The site on this ANTAR domain-containing protein from Aurantimonas offers an antibody little to grip at its centre. Alanine, serine and glycine form a low-relief stretch where a helix ends in a loop, and leucines, glutamates and arginines lie around it. A binder must therefore accommodate small nonpolar surfaces, exposed backbone and charges of both signs.

Target sequence: MDQIQTQALEAVARASAAGSLLIVRQTAARIATANGISSEEHIDELARIIIGEGGRLGVAMEPGLREAIERLKSEGGGSSVAL

Starting antibody Fv: VH: QVQLQQSDAELVKPGASVKISCKASGYTFTSHQTHWAKQKPEQGLEWIGYILPGNGNTKYNEKFKGKATLTADKSSSTAYMQLNSLTSEDSAVYFCKRGLLGHWGQGTTLTVSS VL: DIQMTQSPASLSVSVGETVTITCRASENIGTYLAWYQQKQGKSPQLLVYAASNLADGVPSRFSGSGSGTQYSLKINSLQSEDFGSYYCQHLRSEPFTFGGGTRLEIK

Predicted complex (target, then binder):
Amino acid sequence: MDQIQTQALEAVARASAAGSLLIVRQTAARIATANGISSEEHIDELARIIIGEGGRLGVAMEPGLREAIERLKSEGGGSSVAL
Amino acid sequence: QVQLQQSDAELVKPGASVKISCKASGYTFTSHQTHWAKQKPEQGLEWIGYILPGNGNTKYNEKFKGKATLTADKSSSTAYMQLNSLTSEDSAVYFCKRGLLGHWGQGTTLTVSS
Amino acid sequence: DIQMTQSPASLSVSVGETVTITCRASENIGTYLAWYQQKQGKSPQLLVYAASNLADGVPSRFSGSGSGTQYSLKINSLQSEDFGSYYCQHLRSEPFTFGGGTRLEIK
């Protein structure tokens, strides 16, 4: 959607301008709420859009809480950077 | 606060190479792309490319491939741009930047003169 | 490459006036546009991102608008510190090209 793409750009561009860390899952959830989206599948797609925009604009990103939990399960307690 | 401190102005002869430095402080150097731009009085601003210091990944404007080489030293939080085979067309002010939209360094003036 | 055509190239105005600077993109760039201010002898500074969002600390007399291929930066009630050069840059795809700039001078 053009609106969702625009909102993703705005979030990523703001993070780039401020030099702040973009927390992908939180950002996806915020945009999803603003557009009446509650499906995990659609939130995952939003997260992929945000990651794409973040890469294009050179924004520092972390995946968010859900990914951090999954990484801890797989790594046996290794340090999760910015997760 | 955020600071990008660039190396001093350079006066060099045609055919030489130069390496401009950009020392970062006040943010996590390895997590942000360092972008570079060129400014000439008559031509305005041109985007050169970027490096992500954390993994060394680079991207170049096609116009600057072969002219510019971007590197980074994580231990000193310093990004570098080397310019090769200098000509008068390379005389400009060069800026480093945190990210595409972020903070700009103060600029480094390069003068290529015979 | 996407080309950005900026106009006017220069403008002579008085403090207190309202100014509009325009950029045209050679193809659709949506809201993928930024505006910068550069004062004489200084580095550029971000004014507007994503076509219409003011960067932190930018006075509200600045505003950006547009989408698609036509964009404007408007400065209401010019202040003496607003004189300098202004550039647009698209954020759509590499290379991220700039407009040719607009020099804003005191009349």

All structures and outcomes here are computational predictions, and none has been measured. The prefixes H: and L: mark the binder's heavy and light chains, and unprefixed residues belong to the target. Numbering is sequential along each chain and follows no antibody scheme. Each variant is made from, and compared with, the best design so far, called the incumbent.

Variant 1 combines L:Tyr49Phe and L:Leu91Ile. The framework residue L:Tyr49 lies against Ala13 and Arg14, while L:Leu91 in CDR-L3 hydrogen-bonds through its backbone to Arg56. The modelled interface improves, and both substitutions are carried forward. L:Phe49 keeps the same partners, and L:Ile91 retains the backbone bond while adding contact with Leu57. That nonpolar contact is a plausible source of the gain, although neither substitution is tested alone.

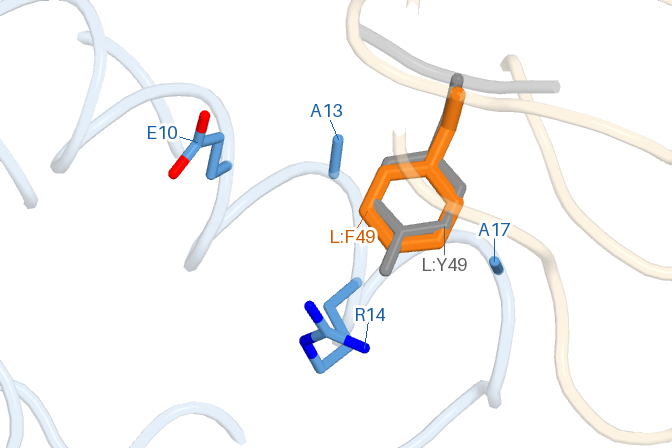
L:Tyr49Phe is shown beside Glu10, Ala13, Arg14 and Ala17, with the old side chain gray, the new one orange and target residues blue. Only one of the repeated predictions is pictured each time, with dashes for its possible hydrogen bonds; a bond that most other predictions lack is treated as absent in the text.

Variant 2 pairs H:Gly102Leu with L:Phe49Trp. H:Gly102 in CDR-H3 only grazes Ser16 and Ala17, and L:Phe49 covers Ala13 and Arg14. Here the modelled interface deteriorates sharply, and the incumbent stays. No reliable pose emerges. Both substitutions add bulk close to the target helix, so crowding is possible at either position.

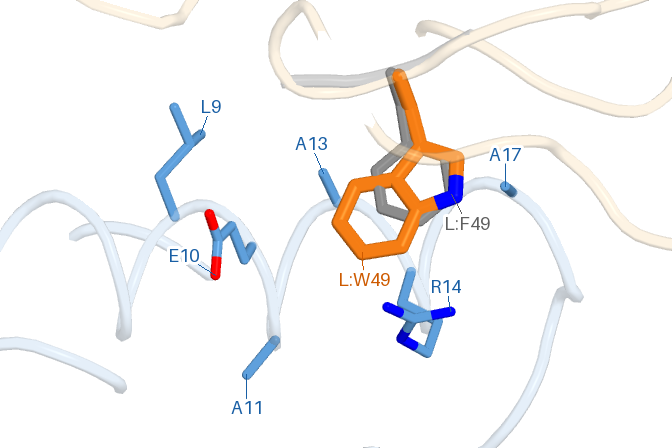
L:Phe49Trp is overlaid on the incumbent's pose near Glu10, Ala13, Arg14 and Ala17.

Variant 3 introduces H:Leu101Gln in CDR-H3, where the leucine rests on Ala13 and Ser16 and its backbone hydrogen-bonds to Ser16. The modelled interface deteriorates, so leucine is retained. The glutamine makes only marginal contact with Ala13, Ser16 and Ala17. Although L:Phe49 gains Ala17, H:Arg98 loses its bond to the Ala17 backbone, L:Tyr32 its bond to Gln5, and L:Ala50 its contact with Leu9. A polar amide probably suits this alanine-rich patch less well than a branched hydrocarbon.

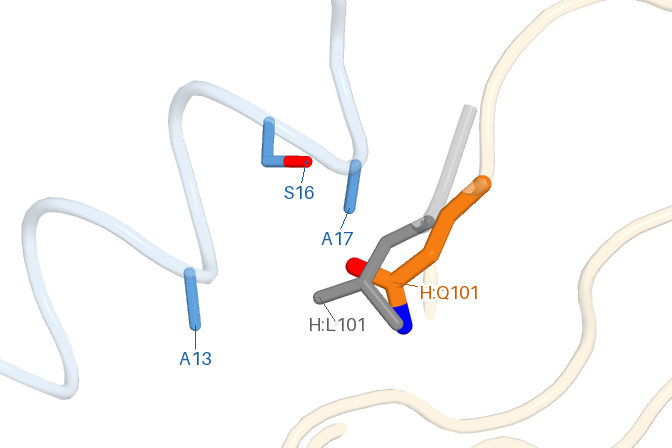
H:Leu101Gln appears with Ala13, Ser16 and Ala17.

Variant 4 carries H:Ser31Trp and the reversion L:Phe49Tyr. H:Ser31 in CDR-H1 scarcely reaches Ala60, while L:Phe49 contacts Ala13 and Arg14. With this pair the modelled interface improves, and the new incumbent differs from the start by H:Trp31 and L:Ile91. The tryptophan settles against Leu21, and the restored tyrosine keeps the phenylalanine's partners. The large indole probably helps by covering nonpolar surface beyond the reach of serine, but its effect is not separated from the reversion.

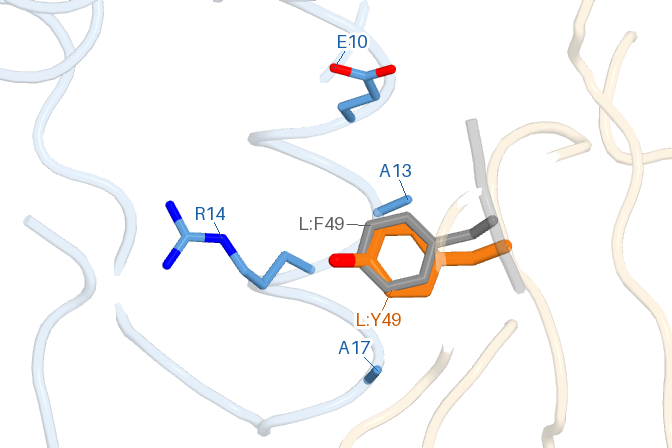
L:Phe49Tyr is drawn with Glu10, Ala13, Arg14 and Ala17.

Variant 5 makes the substitution H:Leu101Tyr. In the incumbent, the leucine contacts Ala13, Ser16 and Ala17 and has its backbone bond to Ser16. The modelled interface deteriorates markedly, and the variant is dropped. Tyrosine touches the same residues, but the backbone bond disappears and the pose shifts. H:Trp31 and H:His32 now meet Ala60, and H:Leu100 meets Leu57, while H:His32 leaves Gly19, L:Tyr32 leaves Leu9 and H:Arg98 loses its bond to Ala17. The ring appears too long to fit without displacing the binder.

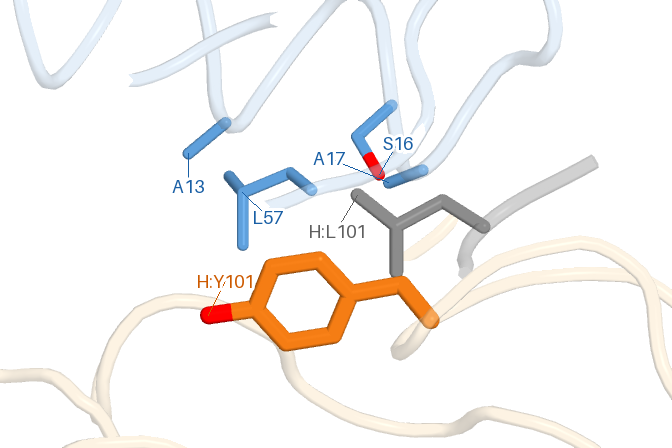
H:Leu101Tyr is shown among Ala13, Ser16, Ala17 and Leu57.

Variant 6 joins H:Arg98Leu to L:Thr31Ile. H:Arg98 in CDR-H3 hydrogen-bonds to the backbone of Ala17 and Ala18 and lies against Gly19, whereas L:Thr31 in CDR-L1 just brushes Thr6 and Leu9. The modelled interface deteriorates severely, and neither substitution is kept. The binder cannot be placed with confidence. A leucine side chain cannot donate the arginine's hydrogen bonds, which is a likely cause, though the light-chain substitution may contribute.

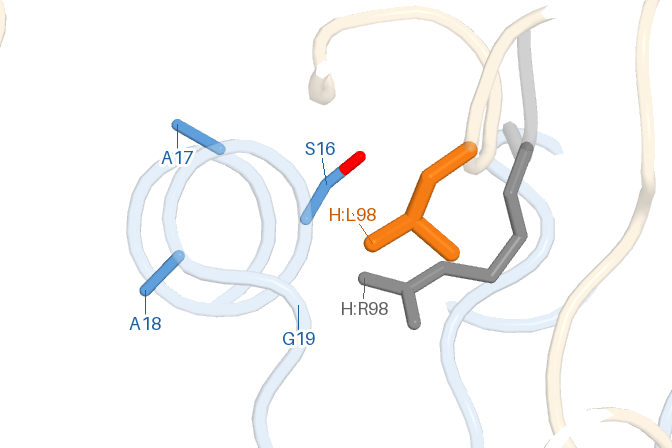
H:Arg98Leu is drawn beside Ser16, Ala17, Ala18 and Gly19.

Variant 7 contains H:Arg98His alone, replacing the same link to Ala17, Ala18 and Gly19. The modelled interface again deteriorates steeply, and arginine stays. Histidine preserves contact with Gly19, and L:Tyr32 gains Arg56, but the bonds to the target backbone are gone. Carbonyl groups at the end of a helix lack their usual partners, and a long, positively charged donor probably satisfies them in a way that neither histidine nor leucine can.

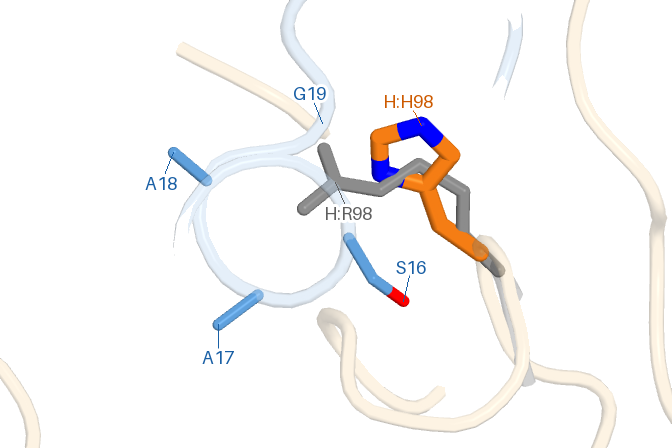
H:Arg98His appears beside Ser16, Ala17, Ala18 and Gly19.

Variant 8 applies L:Tyr49Ala to the ring that covers Ala13 and Arg14. The modelled interface deteriorates greatly, leaving the incumbent in place. There is no dependable pose to inspect. Since phenylalanine keeps these contacts in variant 1, loss of the ring is a likelier explanation than loss of the hydroxyl.

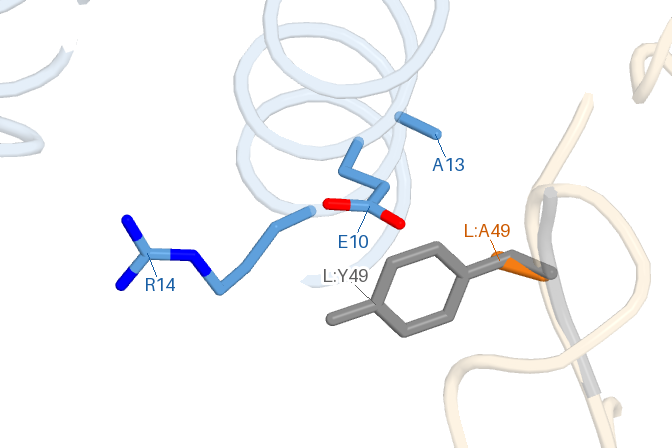
L:Tyr49Ala is superposed on the incumbent's pose with Glu10, Ala13 and Arg14.

Variant 9 combines H:Thr28Asp and H:Leu101Ile. H:Thr28 in CDR-H1 has no consistent target partner, while H:Leu101 sits on Ala13, Ser16 and Ala17. The pair is discarded because the modelled interface deteriorates sharply. The pose is uncertain. Isoleucine is as large as leucine but branches closer to the backbone, so a shape mismatch is possible, as is a penalty from the added negative charge.

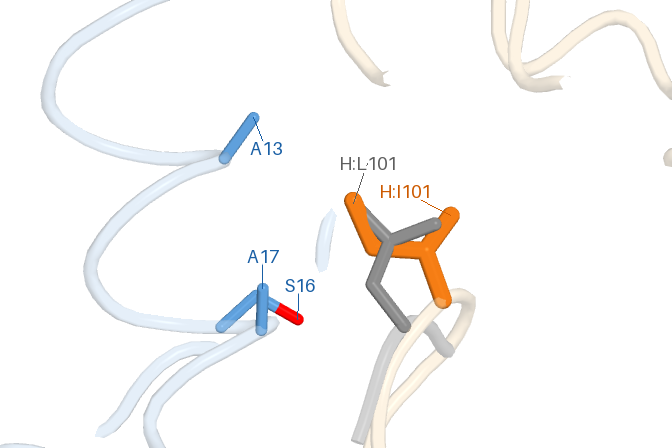
H:Leu101Ile is shown with Ala13, Ser16 and Ala17.

Variant 10 brings together H:Leu100Val and L:Tyr32Phe. H:Leu100 lightly touches Ser16 and Leu57. L:Tyr32 in CDR-L1 hydrogen-bonds to Gln5 and Glu53 and rests against Leu9 and Glu53. The modelled interface deteriorates by a wide margin, and both original residues remain. No trustworthy pose is obtained. Removing the hydroxyl that serves Gln5 and Glu53 could explain the result, but so might a change in CDR-H3 shape caused by valine.

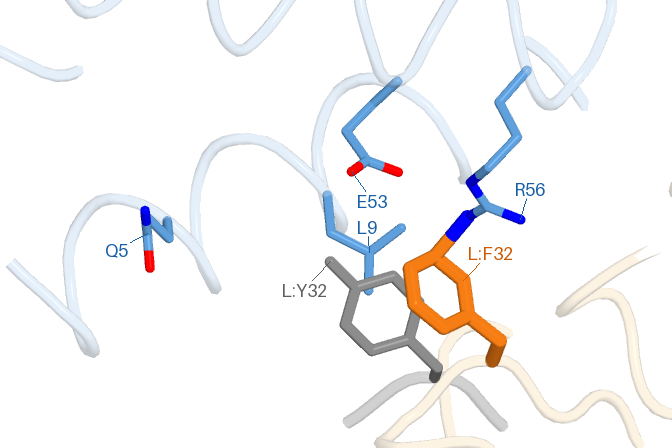
L:Tyr32Phe is drawn with Gln5, Leu9, Glu53 and Arg56.

Variant 11 introduces H:Gly99Asn in CDR-H3, where glycine only skims Ser16. The modelled interface improves, and H:Asn99 joins H:Trp31 and L:Ile91 in the incumbent. The asparagine lies against Ser16 and hydrogen-bonds to its backbone. Further bonds appear between the H:Thr28 backbone and Ser79, and between H:His32 and the Gly19 backbone. The short amide seems to fill a gap beside exposed main chain, and it may also help seat CDR-H1.

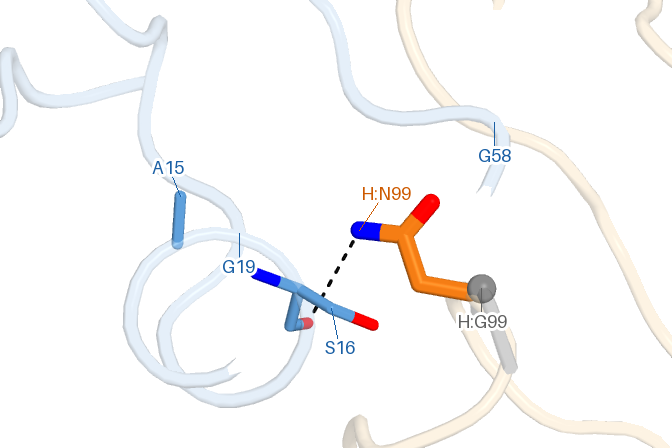
H:Gly99Asn appears among Ala15, Ser16, Gly19 and Gly58.

Variant 12 couples H:Leu101Gly with L:Tyr49Asp. The leucine covers Ala13, Ser16 and Ala17, and the tyrosine now spans Glu10, Ala13 and Arg14. The modelled interface deteriorates heavily, so the incumbent stands. No reliable placement is found. Both substitutions strip nonpolar cover from the same helix, and aspartate may also repel Glu10, but their shares of the loss are unknown.

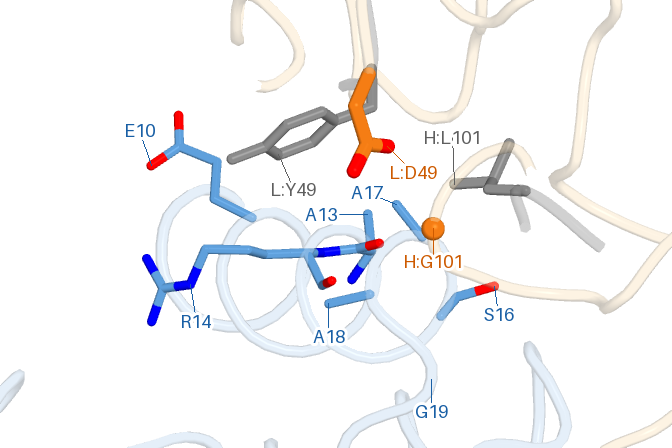
L:Tyr49Asp and H:Leu101Gly are overlaid on the incumbent's pose near Glu10, Ala13, Arg14, Ser16 and Ala17.

Variant 13 makes the substitution L:Ala50Arg in CDR-L2, where alanine nestles against Leu9 and Glu10. The modelled interface deteriorates severely, and alanine is kept. The prediction settles on no credible pose. Although arginine could in principle pair with Glu10, this close approach to the helix probably leaves too little room for it.

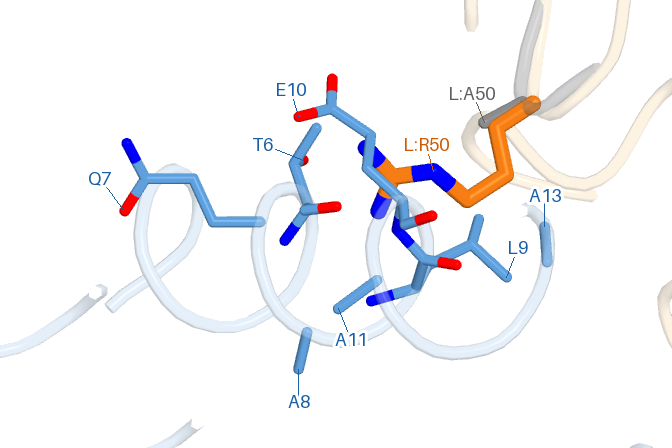
L:Ala50Arg is superposed on the incumbent's pose beside Thr6, Leu9, Glu10 and Ala13.

Variant 14 carries L:Arg92Tyr and L:Glu94Gln in CDR-L3. L:Arg92 hydrogen-bonds through its backbone to Arg56, with the two positive charges close together, and L:Glu94 has no persistent target contact. The modelled interface is essentially unchanged, and the pair is not adopted. L:Tyr92 keeps the backbone bond, and L:Gln94 likewise finds no steady partner. Removing the like-charge pairing brings no evident benefit in this combination.

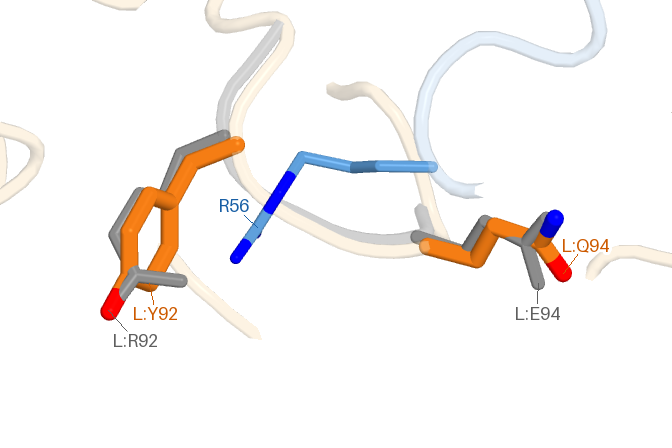
L:Arg92Tyr and L:Glu94Gln are shown with Arg56.

Variant 15 pairs H:Gly26Lys with L:Arg92Tyr. H:Gly26 in CDR-H1 grazes Gly78, and L:Arg92 has its backbone bond to Arg56. The modelled interface holds about level, so the incumbent remains. The lysine makes no lasting contact, the bond to Arg56 persists, and L:Tyr49 gains a hydrogen bond to Arg14. The contacts do not explain why that extra bond yields no net gain.

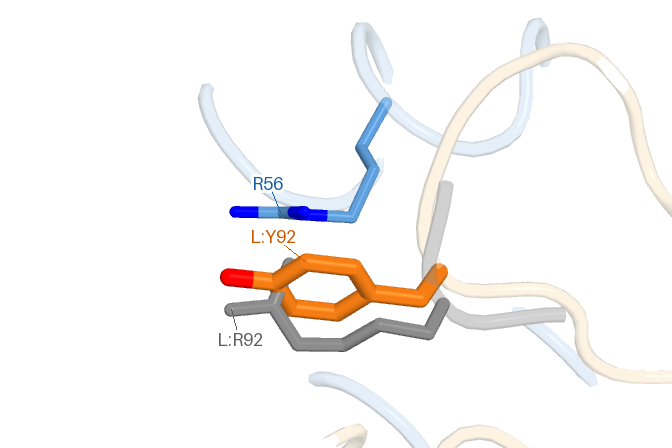
L:Arg92Tyr is drawn beside Arg56.

Variant 16 tests L:Arg92Tyr by itself, replacing the arginine that neighbours Arg56 and bonds to it through the backbone. The modelled interface stays much the same, and the substitution is not carried forward. Tyrosine preserves the bond and also leans against Arg56. The useful interaction here probably belongs to the main chain, which either residue supplies.

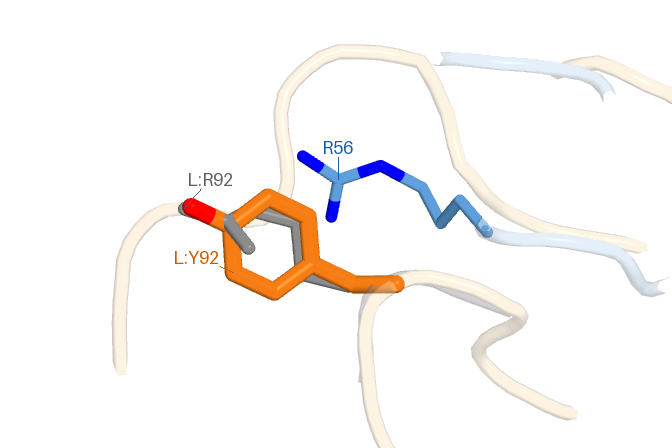
L:Arg92Tyr appears next to Arg56.

The best design overall is variant 11, which carries H:Ser31Trp, H:Gly99Asn and L:Leu91Ile. Its modelled interface improves greatly on that of the starting design and is predicted with confidence. In this complex, H:Trp31 contacts Arg71, Leu72, Glu75, Gly76 and Ser79 as well as Leu21, and it hydrogen-bonds to Glu75.

Final design: VH: QVQLQQSDAELVKPGASVKISCKASGYTFTWHQTHWAKQKPEQGLEWIGYILPGNGNTKYNEKFKGKATLTADKSSSTAYMQLNSLTSEDSAVYFCKRNLLGHWGQGTTLTVSS VL: DIQMTQSPASLSVSVGETVTITCRASENIGTYLAWYQQKQGKSPQLLVYAASNLADGVPSRFSGSGSGTQYSLKINSLQSEDFGSYYCQHIRSEPFTFGGGTRLEIK

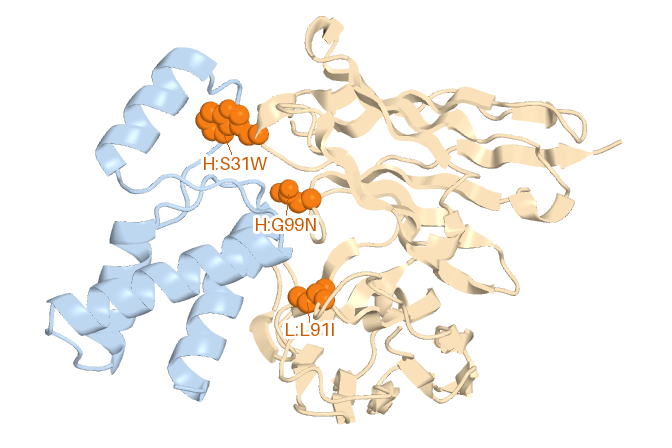
The whole final complex is shown with the target pale blue, the binder pale orange and the side chains that differ from the start as orange spheres.

The predictions favor a binder that hydrogen-bonds to the exposed backbone from Ser16 to Gly19, using a long cationic donor at H:Arg98, a short amide at H:Asn99 and the imidazole of H:His32. Along the adjoining helix they favor closely fitted, largely nonpolar cover: leucine at H:101, an aromatic ring the size of tyrosine or phenylalanine at L:49, and a small residue at L:50. At the flanks they favor H:Trp31 over Leu21, L:Ile91 against Leu57, and L:Tyr32 bridging Gln5 and Glu53, although these three preferences rest on paired substitutions. Arginine and tyrosine serve about equally at L:92. The changes to avoid, on these predictions, are shortening H:Arg98, putting a polar or bulkier residue in place of H:Leu101, removing the ring of L:Tyr49, and placing a long charged side chain at L:50.